The target was a peptidyl-prolyl cis-trans isomerase from Micromonas, a type of enzyme that helps peptide bonds before proline switch conformation. The binder was a 69-residue miniprotein.

Target sequence: MHMRGYMEKSGREFCEMEILIDEEEGAGDDDEEDDGKAKASARSEGKLVFELFTDVAPKTCENFKAFVLGGDERVGGRGYEGTPVSRTVRDGWIQAGDVMNKWGSGKISVYGETFPDEVLKVRHDKVGILSMVRMEKRDRNGCQFFVAQCPLPFLDGQRVAFGRLIDGWRVMKVLNKLDAYHTYRPRRGVTIGKCAMITAPGPAEVQKEE

Starting binder: MKSKRKLNKKEEQLLEIAYKVARSDDIEKAKKLLKKAKKIAKKAGTDVAKRLARQVEVNLEHPIYMMKR

The two are predicted to dock like this:
Amino acid sequence: MHMRGYMEKSGREFCEMEILIDEEEGAGDDDEEDDGKAKASARSEGKLVFELFTDVAPKTCENFKAFVLGGDERVGGRGYEGTPVSRTVRDGWIQAGDVMNKWGSGKISVYGETFPDEVLKVRHDKVGILSMVRMEKRDRNGCQFFVAQCPLPFLDGQRVAFGRLIDGWRVMKVLNKLDAYHTYRPRRGVTIGKCAMITAPGPAEVQKEE
Amino acid sequence: MKSKRKLNKKEEQLLEIAYKVARSDDIEKAKKLLKKAKKIAKKAGTDVAKRLARQVEVNLEHPIYMMKR
């Protein structure tokens, strides 16, 4: 299967998201607050590449794309770049996308503070499923998302899954091994770096010395 | 390493609790279910049971719910 060929033929949209990881652990206690921004010593671990199910969940994808691009006036220009991966749950998921603060409480969308579940038919049946974090009440979505590190079937019908990881599996493995505080905040801070929507790519040889 | 075998009875109970917690809007009821899940997982003693109970705990008390602690 050609990644480039699939991307061009699917009719779906794709994005990439750089992941920065601090070289050193934080010095405070488990509950010590930080601003979630990358430290001077942070390094790029690589990029996550997502396929967005724009045909299945167009409103959810439009909201996500607005934060990937940044600069959308409906949300005050807020975007994912520079914001934390606020939780890393070993063999569970990573949580990110809090464009308002650093501890996973932010809620905002291009449709208002929240918007309803658009579609619940996509299953959480594999590593890499991209899905919306539910706000404090059911049927409420904002800016935050999670990426599965294992199947999460009990979330089927309960969370709007709207995309999947198609590249960056090594980065996900690194994130899965990070030590975390009791709150699941990673002890080495993790920050979203550059994000972009990916158009039809140039020569995308899926490398494989096969 | 994950088990590929069929879930035993205790592991099935844990999965059912995970479904209940994921669907609950009542955080106090869900906290009681978590306590039950921890007891079941301890008795079961399998890696699958431990993982399921951890998933219940994290889903309830942490990021997917915007949890307050």

The site combined a hydrophobic patch at target P153 and F154, a neighboring surface formed by V89, W93 and Y184, and polar loops bearing R134 and R138. The binder met it with helices 1 and 3 and a C-terminal loop. Below, residues numbered up to 69 are the binder's, and higher numbers are the target's. All structures, and all verdicts on whether binding rose, fell or held, were computed rather than measured.

## Mutant 1: Y19W and D25V

Y19 in helix 1 rested on target P153 and F154, while loop residue D25 formed a salt bridge with R138. The pair was predicted to impair binding, and no reliable pose emerged. Tryptophan may have been too bulky, and valine could not pair with arginine. The starting binder remained the working design.

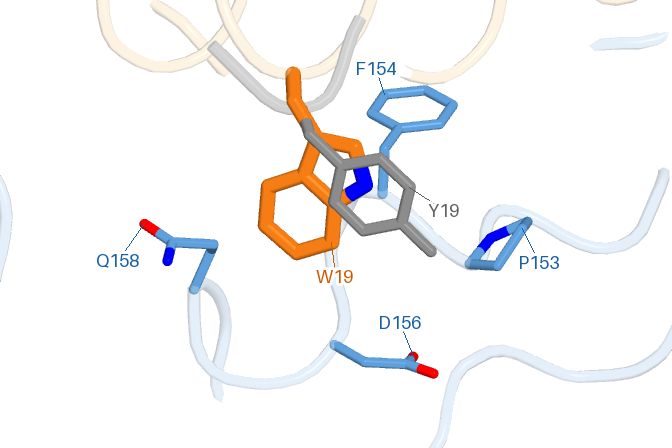
Y19W near target P153 and F154, with the old side chain gray, the new one orange and target residues blue. These views use one predicted model apiece and draw its polar contacts as dashes; the discussion ignores those that don't recur across predictions.

## Mutant 2: Q55N and M67G

Q55 in helix 3 lay against target F154, and M67 in the terminal loop had no consistent partner. The modelled interaction got much stronger, making this the working design.

N55 hydrogen-bonded to the D91 backbone and nestled against W93, L152 and F154, while G67 only grazed S105. Binder L15, L52 and V56 also joined the hydrophobic patch, although R23 lost its backbone hydrogen bonds to the target. The shorter amide may have let helix 3 sit closer, but glycine could have contributed too.

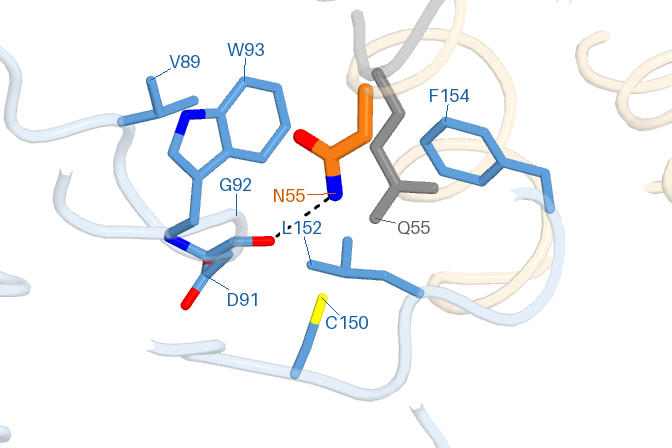
Q55N among target D91, W93, L152 and F154.

## Mutant 3: R54K and P63I

R54 in helix 3 hydrogen-bonded to the target's R90 backbone, and the backbone of loop residue P63 bonded to R87. These mutations were predicted to be strongly deleterious and were dropped. With no dependable pose to inspect, lysine's shorter reach and the loss of proline's rigidity were both plausible causes.

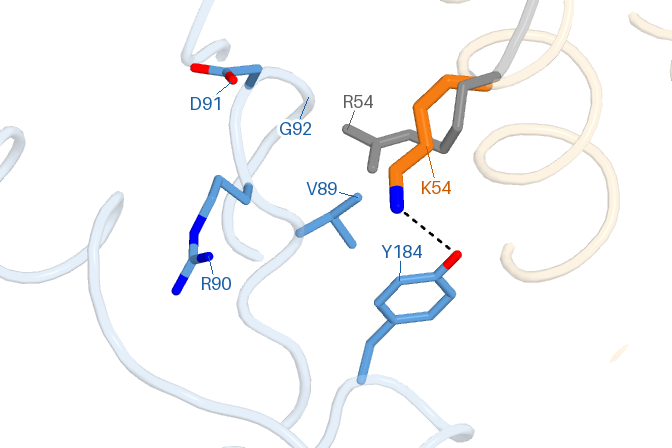
R54K beside target R90 and D91.

## Mutant 4: K20L and Y65K

K20 in helix 1 made no lasting target contact, whereas loop residue Y65 lay on M135 and E136. The mutant was predicted to bind more tightly and became the working design.

L20 stayed off the interface, and K65 touched E136. Binder I64 and M66 gained backbone hydrogen bonds to R159 and R134, respectively, so a better-seated loop may explain the gain. The D25 salt bridge disappeared, suggesting it was dispensable.

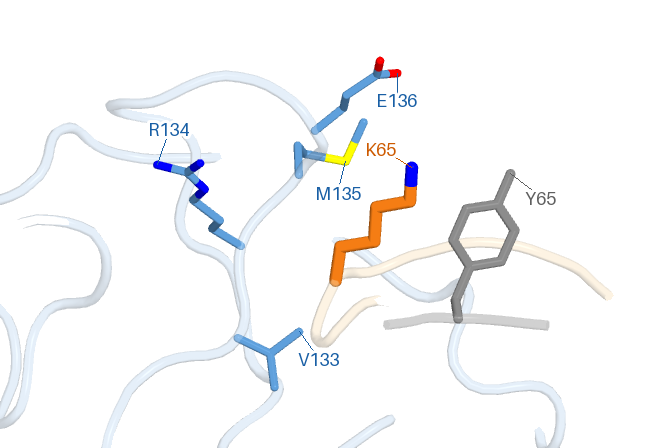
Y65K near target M135 and E136, with the old binder laid onto the new pose.

## Mutant 5: L15E and V58K

L15 in helix 1 touched target P153, and V58 in helix 3 sat against V89, W93 and Y184. Predicted binding became far weaker, with no credible pose, so neither mutation was kept. Both put charges on nonpolar surfaces, where shedding water would probably be costly.

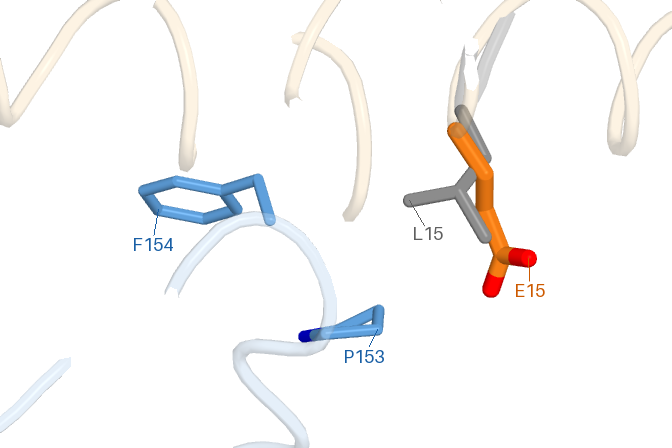
L15E overlaid on the earlier pose, near target P153 and F154.

## Mutant 6: K4H and L52K

Loop residue K4 lay near the like-charged target K126, while L52 in helix 3 covered P153 and F154. The pair was predicted to destabilize the complex severely and was discarded. No trustworthy pose resulted, but charging the hydrophobic patch likely outweighed any relief of repulsion.

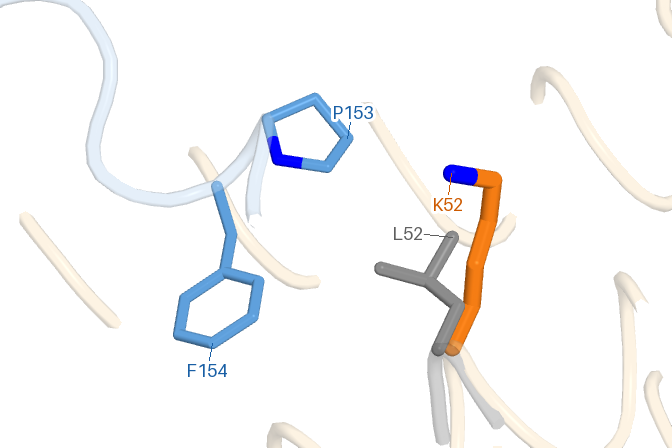
L52K overlaid on the earlier pose, against target P153 and F154.

## Mutant 7: V58I and G67A

V58 contacted target V89, W93 and Y184, and G67 now shared a backbone hydrogen bond with G104. The modelled interaction got much weaker and no convincing pose was found, so the working design stood. Each mutation added just one carbon, which might have crowded position 58 or restricted a backbone shape that needed glycine.

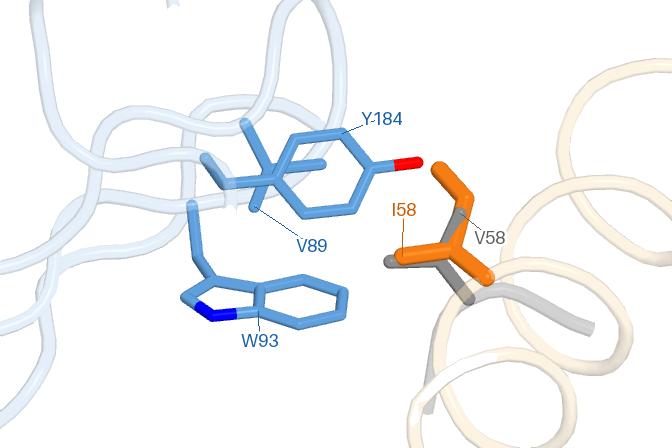
V58I overlaid on the earlier pose, beside target V89, W93 and Y184.

## Mutant 8: Y19L and R54K

By now Y19 only brushed target F154 and D156, while R54 still bonded to the R90 backbone. The combination was predicted to be neutral and was not adopted.

L19 leaned on F154, and K54 preserved the hydrogen bond. Lysine thus seemed an adequate donor, pointing to P63I as the likelier problem in mutant 3.

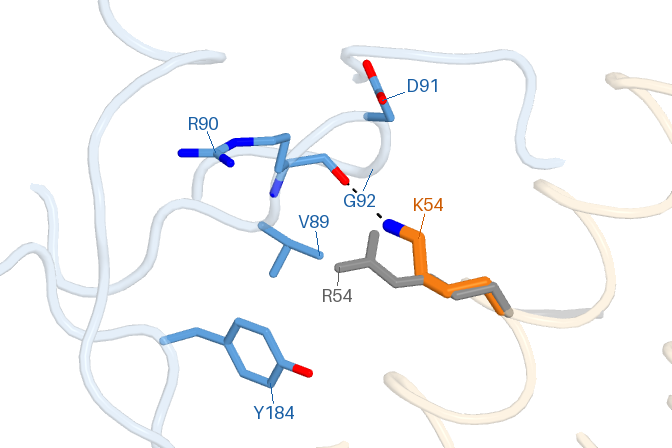
R54K next to target V89, R90 and D91.

## Mutant 9: A22L and V56E

A22 in helix 1 and V56 in helix 3 both pressed against target F154. Changing them was predicted to impair binding greatly, leaving no reliable pose, and the mutant was set aside. Leucine may have overfilled alanine's space, and glutamate was probably a poor neighbor for the aromatic ring.

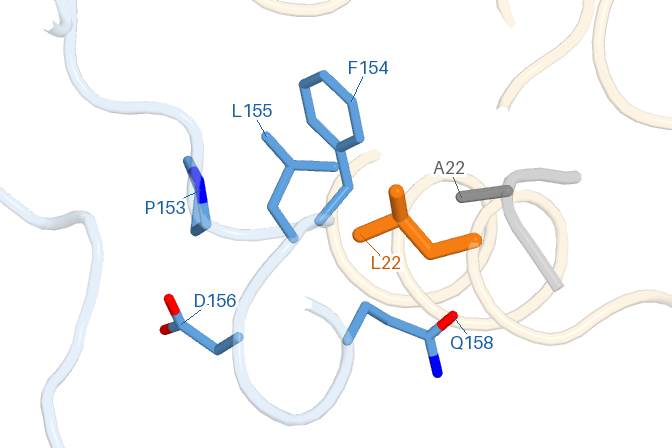
A22L overlaid on the earlier pose, near target F154 and Q158.

## Mutant 10: A18G and H62N

A18 in helix 1 grazed target F154. Loop residue H62 touched Y184 and bonded through its backbone to R87. This mutant was predicted to bind far more weakly and was not kept.

Both new residues retained those contacts, although binder L52 left P153 and M66 left N141. The contacts did not readily explain so large a drop; glycine may have loosened the helix.

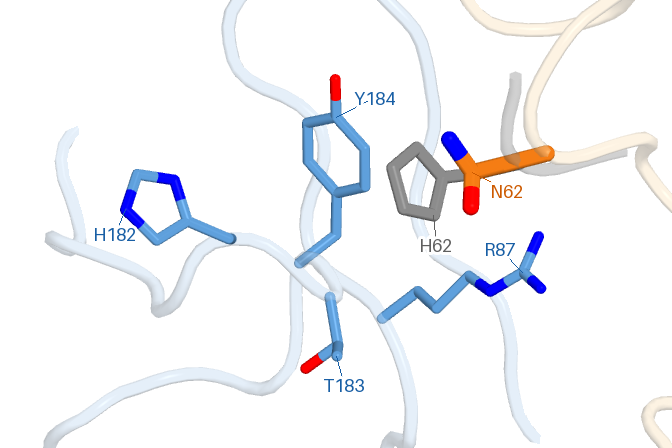
H62N between target R87 and Y184.

## Mutant 11: M66L and G67L

M66 was surrounded by target K107, V133, R134, M135, N141 and G142, and its backbone bonded to R134. G67 bonded to G104. The double leucine was predicted to be highly deleterious and was abandoned.

L66 shifted to R87, L67 merely rested on G104, and both backbone bonds vanished. Helix 3 also lost packing on the hydrophobic patch. Branched side chains apparently did not fit the loop's earlier path.

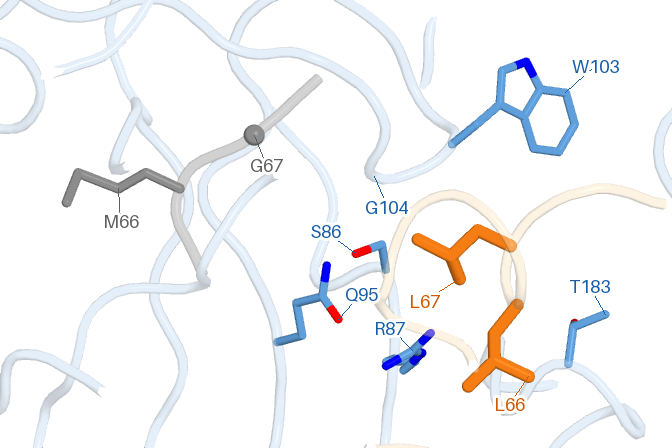
M66L and G67L near target R87 and G104, with the old binder laid onto the new pose.

## Mutant 12: V56Y and G67Q

V56 lay on target F154, and G67 held its backbone bond to G104. A large destabilization of the complex was predicted, so the working design was unchanged.

Y56 scarcely reached F154. Q67 kept the G104 bond, added one to the W103 backbone and touched R87, but binder M66 lost packing on R134 and N141. The extra contacts apparently could not offset poorer fit elsewhere.

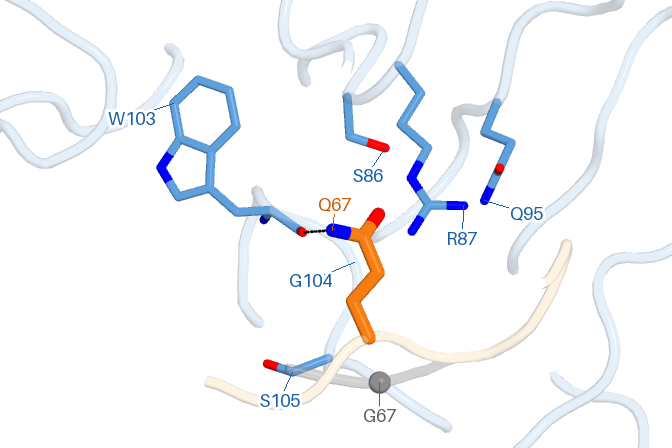
G67Q among target R87, W103 and G104.

## Mutant 13: R54Q and I64Y

R54 bonded to the target's R90 backbone. Loop residue I64 fitted against W93 and F146, with a backbone bond to R159. The modelled interaction weakened sharply, no clear pose remained, and both mutations were dropped. Tyrosine may have been too large for that aromatic recess, though losing the charge at 54 could also have mattered.

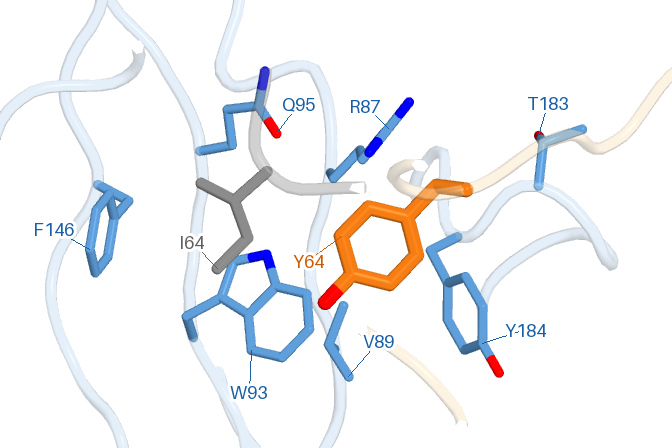
I64Y overlaid on the earlier pose, near target W93 and F146.

## Mutant 14: N55G and P63F

N55 linked the target's D91 backbone with W93, L152 and F154, while P63 bonded to R87. The pair was predicted to impair binding severely and was not carried forward. There was no dependable pose, but glycine removed a well-connected side chain, and replacing proline may again have unsettled the loop.

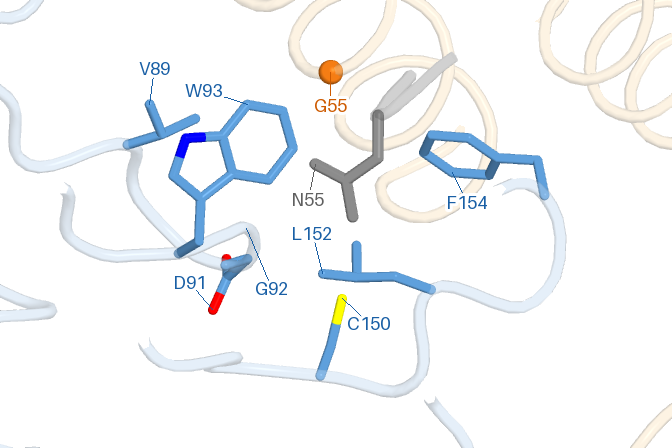
N55G near target D91, W93 and F154.

## Mutant 15: V58I and K65D

V58 sat on target V89, W93 and Y184, and K65 touched E136. Together these mutations were predicted to be beneficial, giving a new working design.

I58 kept the same partners, while D65 formed salt bridges with R134 and R159. Binder I64 gained a backbone bond to R134 and D25 regained R138, although M66 lost some packing. Matching the arginines' charge was the likely advantage, but neither mutation was tested alone. Since isoleucine fitted here, G67A became the main suspect in mutant 7.

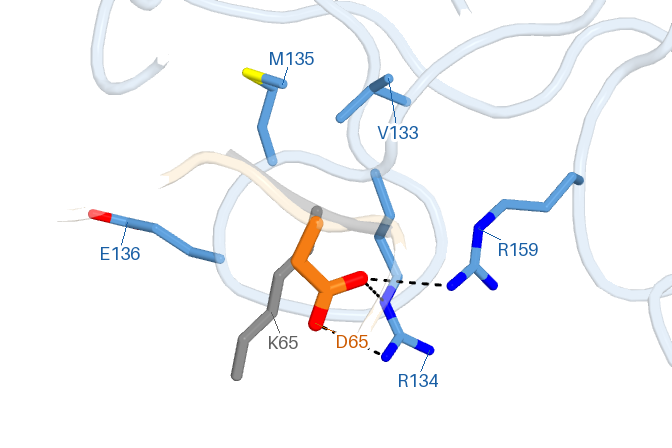
K65D near target R134, E136 and R159.

## Mutant 16: L15H and I58L

L15 rested on target P153, and I58 on V89, W93 and Y184. The mutant was predicted to bind much more weakly, lacked a credible pose and was discarded. Histidine may have been too polar, or leucine's branching may have suited the surface less well.

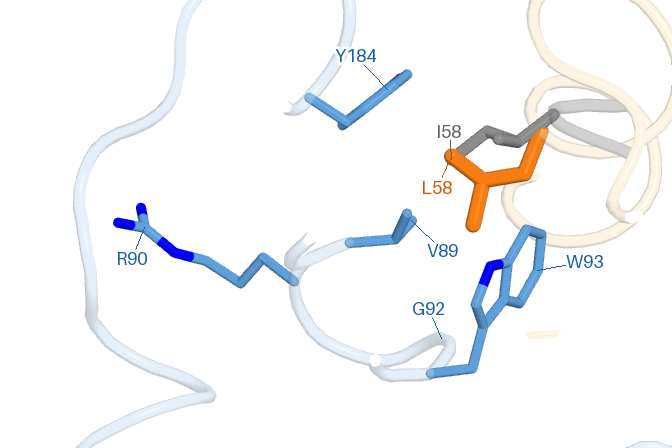
I58L beside target V89, W93 and Y184.

## What the predictions favored

The best design was mutant 15, which carried K20L, Q55N, V58I, Y65D and M67G and was predicted to bind far more tightly than the start.

Final binder: MKSKRKLNKKEEQLLEIAYLVARSDDIEKAKKLLKKAKKIAKKAGTDVAKRLARNVEINLEHPIDMGKR

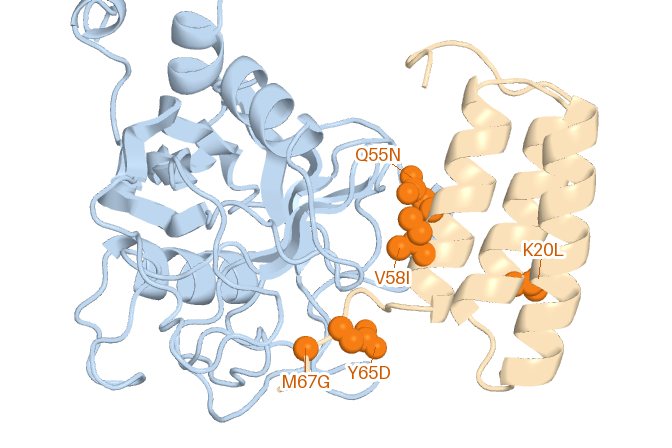
The final complex, with the target pale blue, the binder pale orange and side chains that differ from the start as orange spheres.

Because mutations came in pairs, preferences at single positions remained inferences. The predictions favored nonpolar cover for target P153 and F154 from binder L15, A22, L52 and V56, with tyrosine or leucine at 19. In helix 3, they favored asparagine at 55 to reach the D91 backbone, valine or isoleucine at 58 against V89, W93 and Y184, and arginine or lysine at 54 for the R90 backbone.

In the terminal loop, they favored retaining H62 and P63 beside target R87, I64 against W93 and F146, and M66 near M135. Aspartate at 65 suited R134 and R159, and glycine at 67 suited the close approach to G104. The changes to avoid were charges on the hydrophobic surfaces, extra bulk at 22, 56 or 64, and replacement of the loop's proline or glycine.